# Editing a minibinder against a clostridial hypoxanthine phosphoribosyltransferase

A tyrosine on one of the target's helices is the landmark of this site, with a leucine one turn away and loops on either side. The target is hypoxanthine phosphoribosyltransferase from Clostridia, a purine salvage enzyme, and the binder is a 68-residue, three-helix design. Every structure and binding verdict here comes from computation, with nothing measured.

Target sequence: MNPAKTPRVLFSAETLQERINQIGRQISRDYAGLELIMVSVLKGSLYFMADLTRAIDLPVQLDFMTIGTFAHTTSRTGIVRITKDLDLDITNRHVLVIEDIIRTGLTTGYLVQNLETRKPASVKVCSLFVNPEQQLINVPIAYTGFVVSYNRLVGYGMDVNEQGRNLPYIVEIDKTENWSWPAGIQNS

Starting binder: DISLLEVYEFADNHDLDEDDLKKILKILKELYEEVKKDMEDNGGDDDDLEFNLKYIERMIKSIEKRLQ

Structure prediction before any mutation:
């Protein structure tokens, strides 16, 4: 970060925690008497997941997945696969997917559709940030922290080039690079 | 070439305008045909390829609906 330009803080740590507590209370009411499995894809939702689970006063189980591309068969084809799958069996279980931000819903939709093949009792989504104007894939968002339309958010798990995740608050940064497609376009 | 993961990461990090959607749509249609060919060439029995084909088709339909 250039010392001469300080990003504007959009969401303080206090504002985030207040909202997370509200959501945690709502989840506690909605799932009363049930067992809940909270699932997230690393790494953007790490801090949100941790703080939210401690704001829920029900028994909860946590699990994580990672999504990636396998190098040896799909580098040209470019499909996605789950590279670390759930440890828990979600059959007939209530699942809440935890996301940091949902814009188009493309990634979240992939995850929800995959989880649904495992016949859970329910799948719903909780996202700290949502931009509903960007939605392409309809996902079952049951809890929204904040509605946003900012270009790039950094902090509280969200990053730029793997930096900024450990900020306790959220800033918006201006576009720091020219718009371009990912490296594959530039390299071909 | 562009992977499906790069498409997801692009769409997660940026608000998309109509030109972005058209570019993504072209890429998804190309990926769809490539994955379909790989599946056919490998005997048609790969759960990951099949799942990705179905999801790519869903994404294409959603974007086409948005673009009309």
């Amino acid at each position: 970060m250039n010392p001469a330009k300080t990003p504007r803080v959009l969401f303080s740590a206090e504002t985030l925690q207040e909202r997370i507590n509200q959501i945690g209370r709502q989840i506690s009411r909605d799932y009363a008497g049930l067992e809940l499995i909270m699932v997230s894809v690393l790494k953007g939702s790490l801090y949100f997941m941790a703080d939210l689970t401690r704001a829920i006063d029900l028994p909860v189980q946590l699990d994580f997945m990672t999504i990636g591309t396998f190098a040896h068969t799909t580098s040209r084809t470019g499909i996605v696969r789950i590279t670390k799958d759930l440890d828990l069996d979600i059959t007939n279980r209530h699942v809440l997917v935890i996301e940091d931000i949902i814009r188009t819903g493309l990634t979240t939709g992939y995850l929800v559709q995959n989880l649904e093949t495992r016949k859970p009792a329910s799948v719903k989504v909780c996202s700290l940030f949502v931009n509903p104007e960007q939605q392409l894939i309809n996902v079952p968002i049951a809890y929204t922290g904040f509605v946003v339309s900012y270009n790039r958010l950094v902090g509280y798990g969200m990053d730029v080039n793997e930096q900024g995740r450990n900020l306790p608050y959220i800033v918006e940064i201006d576009k720091t690079e020219n718009w371009s497609w990912p490296a594959g376009i530039q390299n071909s | 070439d562009i992977s499906l993961l790069e498409v997801y990461e692009f769409a997660d990090n940026h608000d998309l305008d109509e030109d972005d959607l058209k570019k993504i749509l072209k890429i998804l249609k190309e990926l769809y045909e490539e994955v379909k060919k790989d599946m056919e060439d490998n005997g048609g029995d790969d759960d990951d390829l099949e799942f990705n084909l179905k999801y790519i088709e869903r994404m294409i339909k959603s974007i086409e609906k948005r673009l009309q």

That landmark is the target's Y110, and the leucine is L106. Each step edits the template, meaning the best binder so far.

## The R103 loop and the Q113 helix

The first step is D12->Q/K23->V. In binder helix 1, D12 hydrogen-bonds to the target's T107 and, through its backbone, to R103, while K23 in helix 2 grazes target I185. Grafting the pair onto the template loosens its predicted grip. Q12 reaches the target's I101 but gives up T107, and V23 meets target W181. The short aspartate may fit better, though either edit could be responsible.

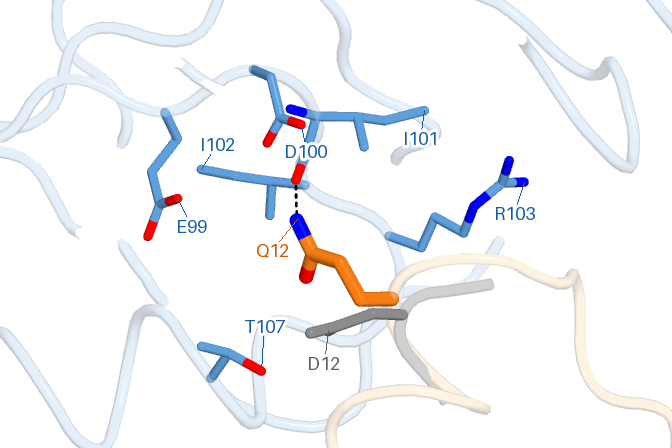
D12->Q near target I101, R103 and T107, with the old side chain gray, the new one orange and target residues blue. The close-ups each come from a single predicted structure, whose polar contacts are dashed; the description keeps to bonds found in a majority of the models.

Next comes R58->Q in helix 3, where arginine hydrogen-bonds to the target's Q113 and N138 backbone and rests against I137. For this variant, predicted affinity rises, and it becomes the template. Glutamine keeps Q113 and I137 but drops N138, while the binder's Y55 gains contact with both Q113 and I137. A smaller, neutral side chain may let Y55 settle closer.

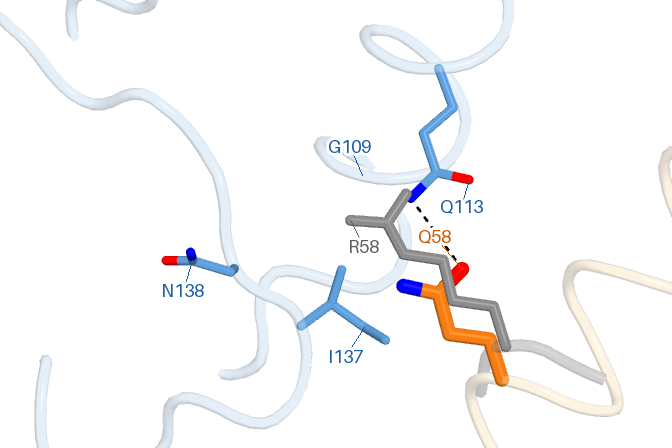
R58->Q beside target Q113, I137 and N138.

## The strand edge and the polar patch

L5->M changes a helix 1 leucine lying against target G68. The computed binding verdict is much worse. Methionine reaches both G68 and V80, but further along the binder, Y8 loses target Y110, A11 loses T104 and D12 rearranges its hydrogen bonds. The longer side chain probably shifts the helix.

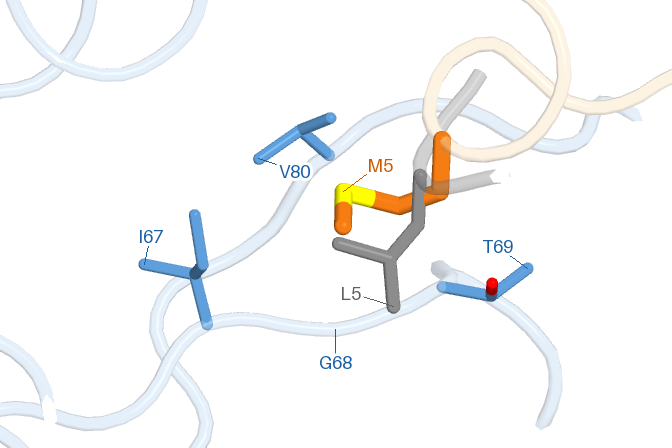
L5->M among target I67, G68 and V80.

In D15->E/K22->Q, the loop residue D15 starts with a salt bridge to target R103, a hydrogen bond to N131 and contact with Q134. K22 in helix 2 has no steady partner. Introduced together, the edits compromise predicted affinity. E15 retains only Q134, and Q22 stays unengaged. The likely cause is that an extra methylene misplaces the carboxylate, although the edits are not separated.

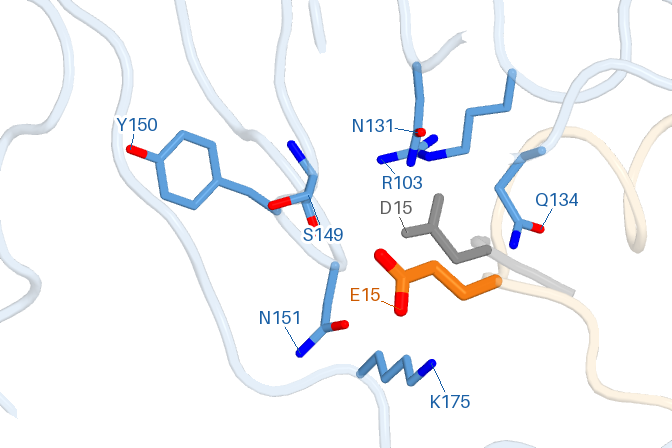
D15->E near target R103, N131 and Q134.

## Around T77 and T104

E34->N replaces a helix 2 glutamate that just brushes target T77. The edit likely leaves complex formation unaffected, so the template stays. Asparagine finds no lasting partner, suggesting the original contact contributes little.

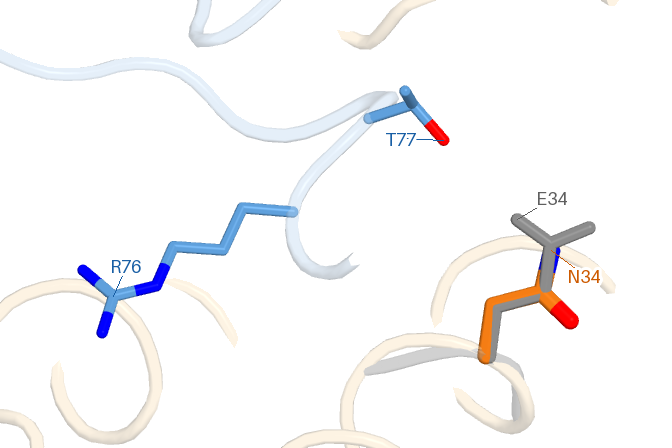
E34->N near target R76 and T77.

A11->S/L16->H alters two residues resting on target T104, one in helix 1 and one in the following loop. L16 also makes a backbone hydrogen bond to Q134. Of template and variant, the better predicted binder is the template. S11 still touches T104, whereas H16 keeps only the backbone bond. Added polarity may weaken the packing around the threonine's methyl group.

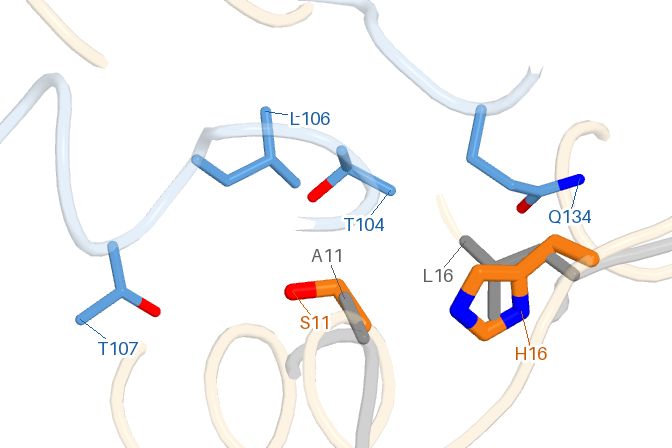
A11->S/L16->H around target T104, L106 and Q134.

D1->P/E34->K pairs the N-terminal residue, which has no steady partner in this template, with the glutamate skimming target T77. Grafting them in leaves the modelled grip about unchanged, and the template is kept. P1 stays free and K34 skims T77 too, so charge at position 34 seems unimportant.

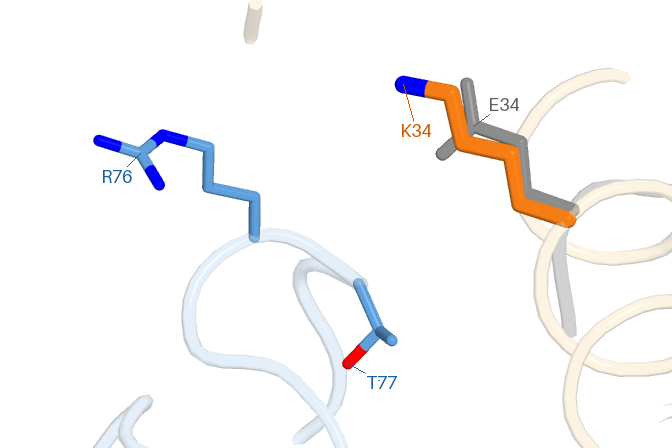
E34->K near target R76 and T77.

## From I79 to L136

L49->D/M59->S removes two hydrophobic side chains from helix 3: L49 covers target I79, and M59 touches L106 and I137. Predicted affinity falls. D49 loses its partner, S59 hardly reaches L106, and the binder's L4 loses its backbone bond to target G78. Both small polar replacements plausibly leave greasy surface uncovered.

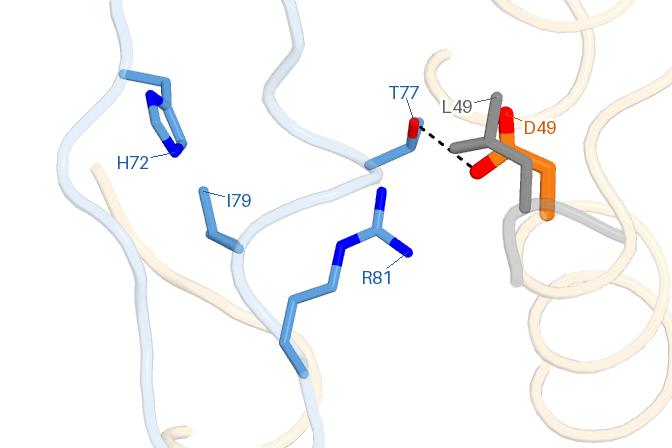
L49->D near target I79 and R81.

L16->G/R66->P changes the loop leucine that contacts target T104 and Q134, plus a helix 3 arginine that lies against L136 and hydrogen-bonds to the Q135 backbone. The predicted verdict is sharply worse. G16 only grazes target Y150, P66 has no stable contact, and helix 1 loses several contacts. Glycine adds flexibility and proline disrupts helices, so either could compound the lost packing.

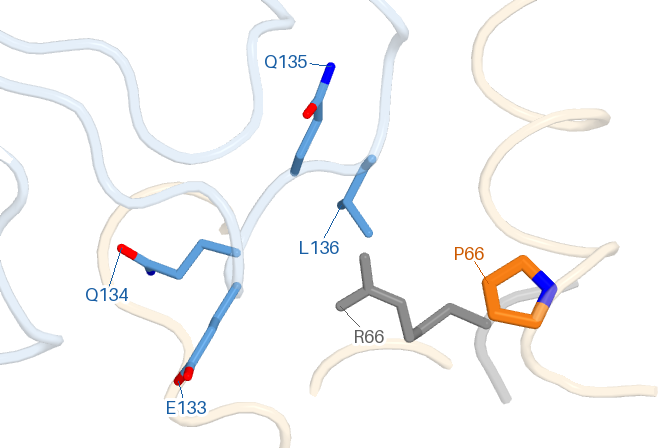
R66->P beside target Q134, Q135 and L136.

## The loop around G78

L4->K edits a helix 1 leucine that touches target V80 and shares a backbone-to-backbone hydrogen bond with G78. Introduced into the binder, it lowers expected affinity. Lysine lies along R76 and T77 instead, and the binder's L5, Y8 and A11 lose contacts. Leucine appears to hold this helix in register.

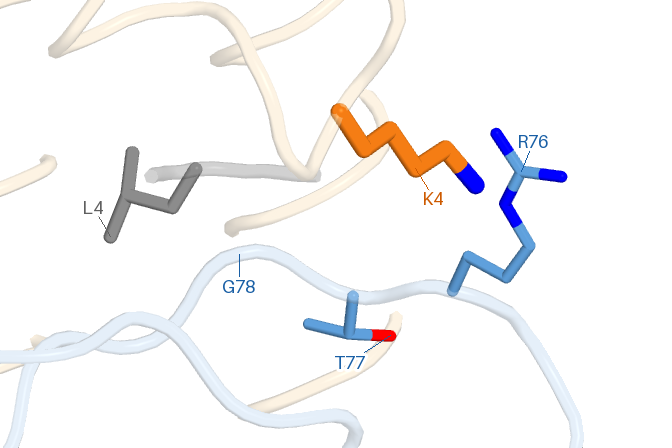
L4->K near target R76, T77 and G78, with the old binder laid onto the new pose.

L49->R changes only the helix 3 leucine covering target I79. It likely disfavors complex formation. Arginine makes just glancing contact with R76 and I79. As with aspartate, a charged group seems a poor cover for isoleucine, and the target's nearby arginines may also repel it.

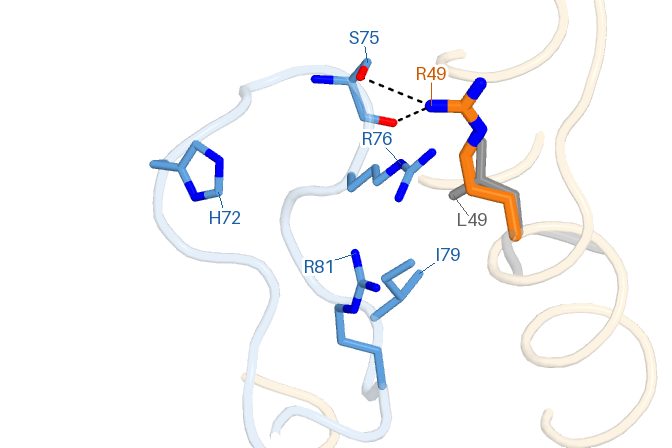
L49->R among target R76, I79 and R81.

## The Q134 rim and the I79 patch

H14->L/R66->W combines a loop histidine that lightly touches target R103, Q134, N151, R152 and K175 with the arginine holding Q135 and L136. Of the two designs, the template is by far the better predicted binder. The variant cannot be placed reliably on the target, so there are no contacts to explain the loss or divide the blame.

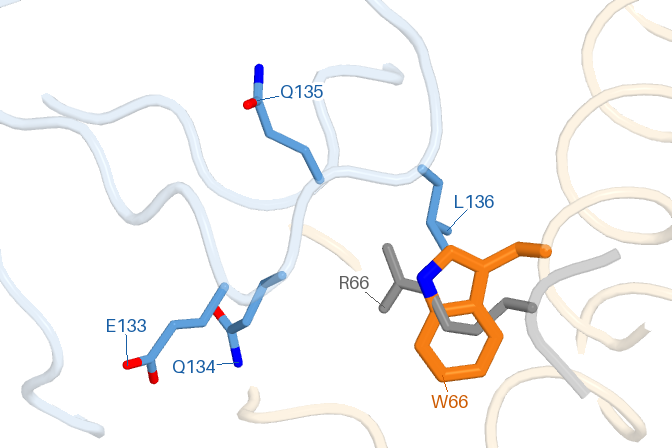
R66->W near target Q134, Q135 and L136.

E34->R/L49->F revisits the helix 2 position near target T77 and the helix 3 position on I79. Grafting the pair leaves the predicted grip roughly unchanged, and neither edit is carried forward. R34 brushes T77, and F49 maintains the I79 contact. Position 49 apparently needs hydrophobic character more than one exact shape.

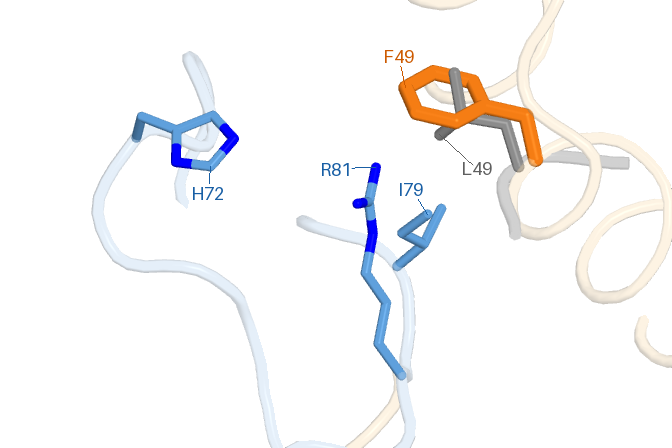
L49->F near target H72, I79 and R81.

## The Y110 face and neighboring L136

Y8->S shortens a helix 1 tyrosine nestled among target V80, L106, T107 and Y110. Predicted affinity falls steeply. Serine only just reaches L106 and T107, and the binder's Y55 loses target I137. Removing the ring probably leaves a cavity in the middle of the interface.

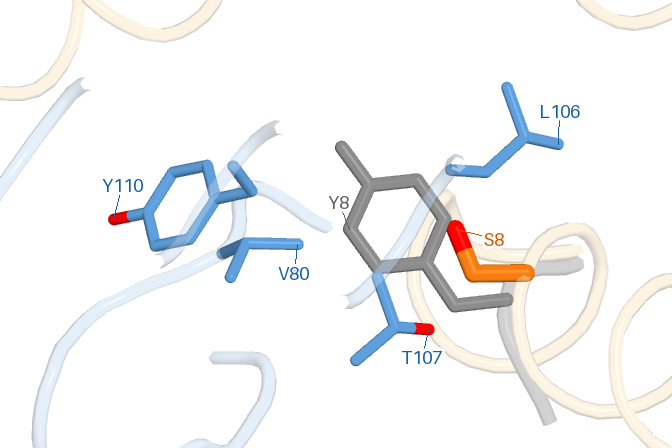
Y8->S among target V80, L106, T107 and Y110.

D1->G/I63->V changes the unengaged N-terminus and a helix 3 isoleucine touching target L136. The computed verdict is worse. G1 grazes target R76, V63 loses L136, and helix 1 contacts reshuffle. Since position 1 tolerated proline, the shorter valine is the likelier cause, though it is not tested alone.

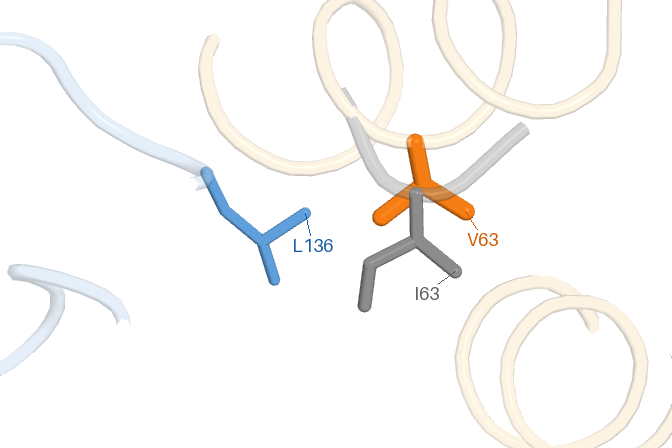
I63->V beside target L136.

L21->I swaps isomers at a helix 2 position in faint contact with target L136. Predicted affinity is conserved, and the template stands. Isoleucine sits more firmly against L136, but the binder's S62 loses that same residue, so the changes may cancel.

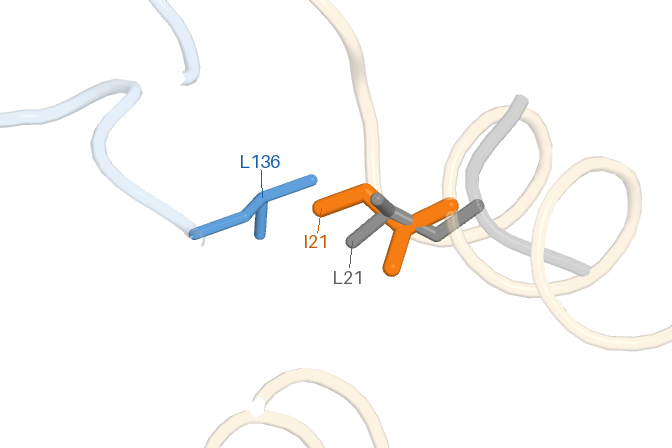
L21->I beside target L136.

Y8->F/H14->N edits the tyrosine among target V80, L106, T107 and Y110, along with the loop histidine at the polar rim. The pair likely favors complex formation and becomes the template. F8 keeps L106, T107 and Y110 but not V80, while N14 retains the light rim contacts except K175. A ring without its hydroxyl may be easier to bury, but the gain could come from either edit.

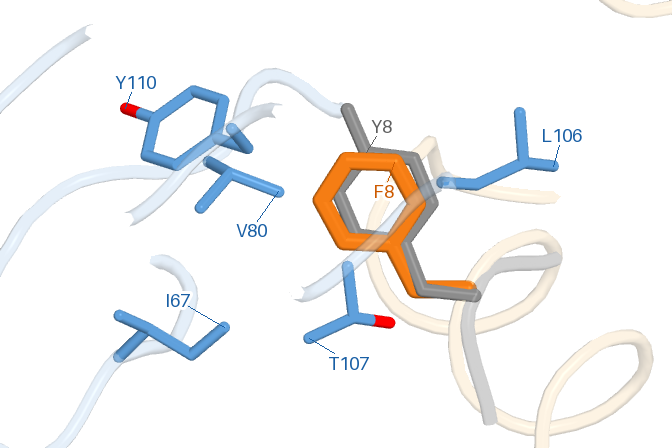
Y8->F among target V80, L106, T107 and Y110.

## What this target wants

The best predicted design carries Y8->F/H14->N/R58->Q and has a confidently modelled interface.

Final binder: DISLLEVFEFADNNDLDEDDLKKILKILKELYEEVKKDMEDNGGDDDDLEFNLKYIEQMIKSIEKRLQ

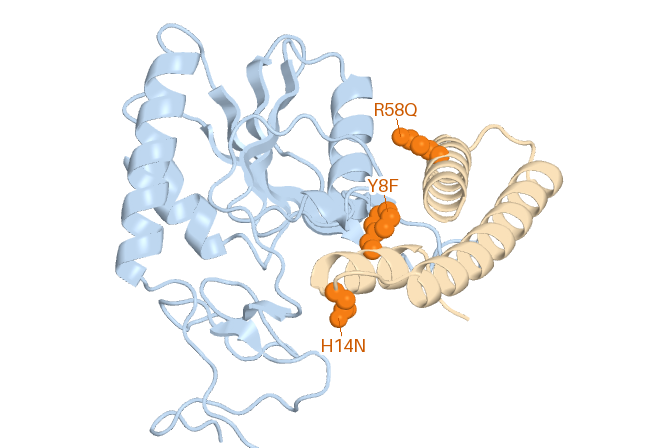
The final complex, with the target pale blue, the binder pale orange and side chains that differ from the start as orange spheres.

The predictions favor an aromatic ring at binder position 8 against the target's L106 and Y110, leucines at 4 and 5 by G78, V80 and G68, and a hydrophobic residue at 49 over I79. At 58, glutamine is preferred to arginine beside target Q113. The binder's F51 and Y55 also line the Y110 helix, but are never edited.

Paired edits suggest, less firmly, keeping the short aspartates at 12 and 15 near target R103, nonpolar residues at 11 and 16 on T104, methionine at 59, and I63 and R66 by target L136. Position 34 tolerates varied polar residues, and 21 accepts leucine or isoleucine.

The models argue against shrinking the ring at 8, putting charge at 4 or 49, and lengthening the side chain at 5, where an added local contact comes with losses further along the helix.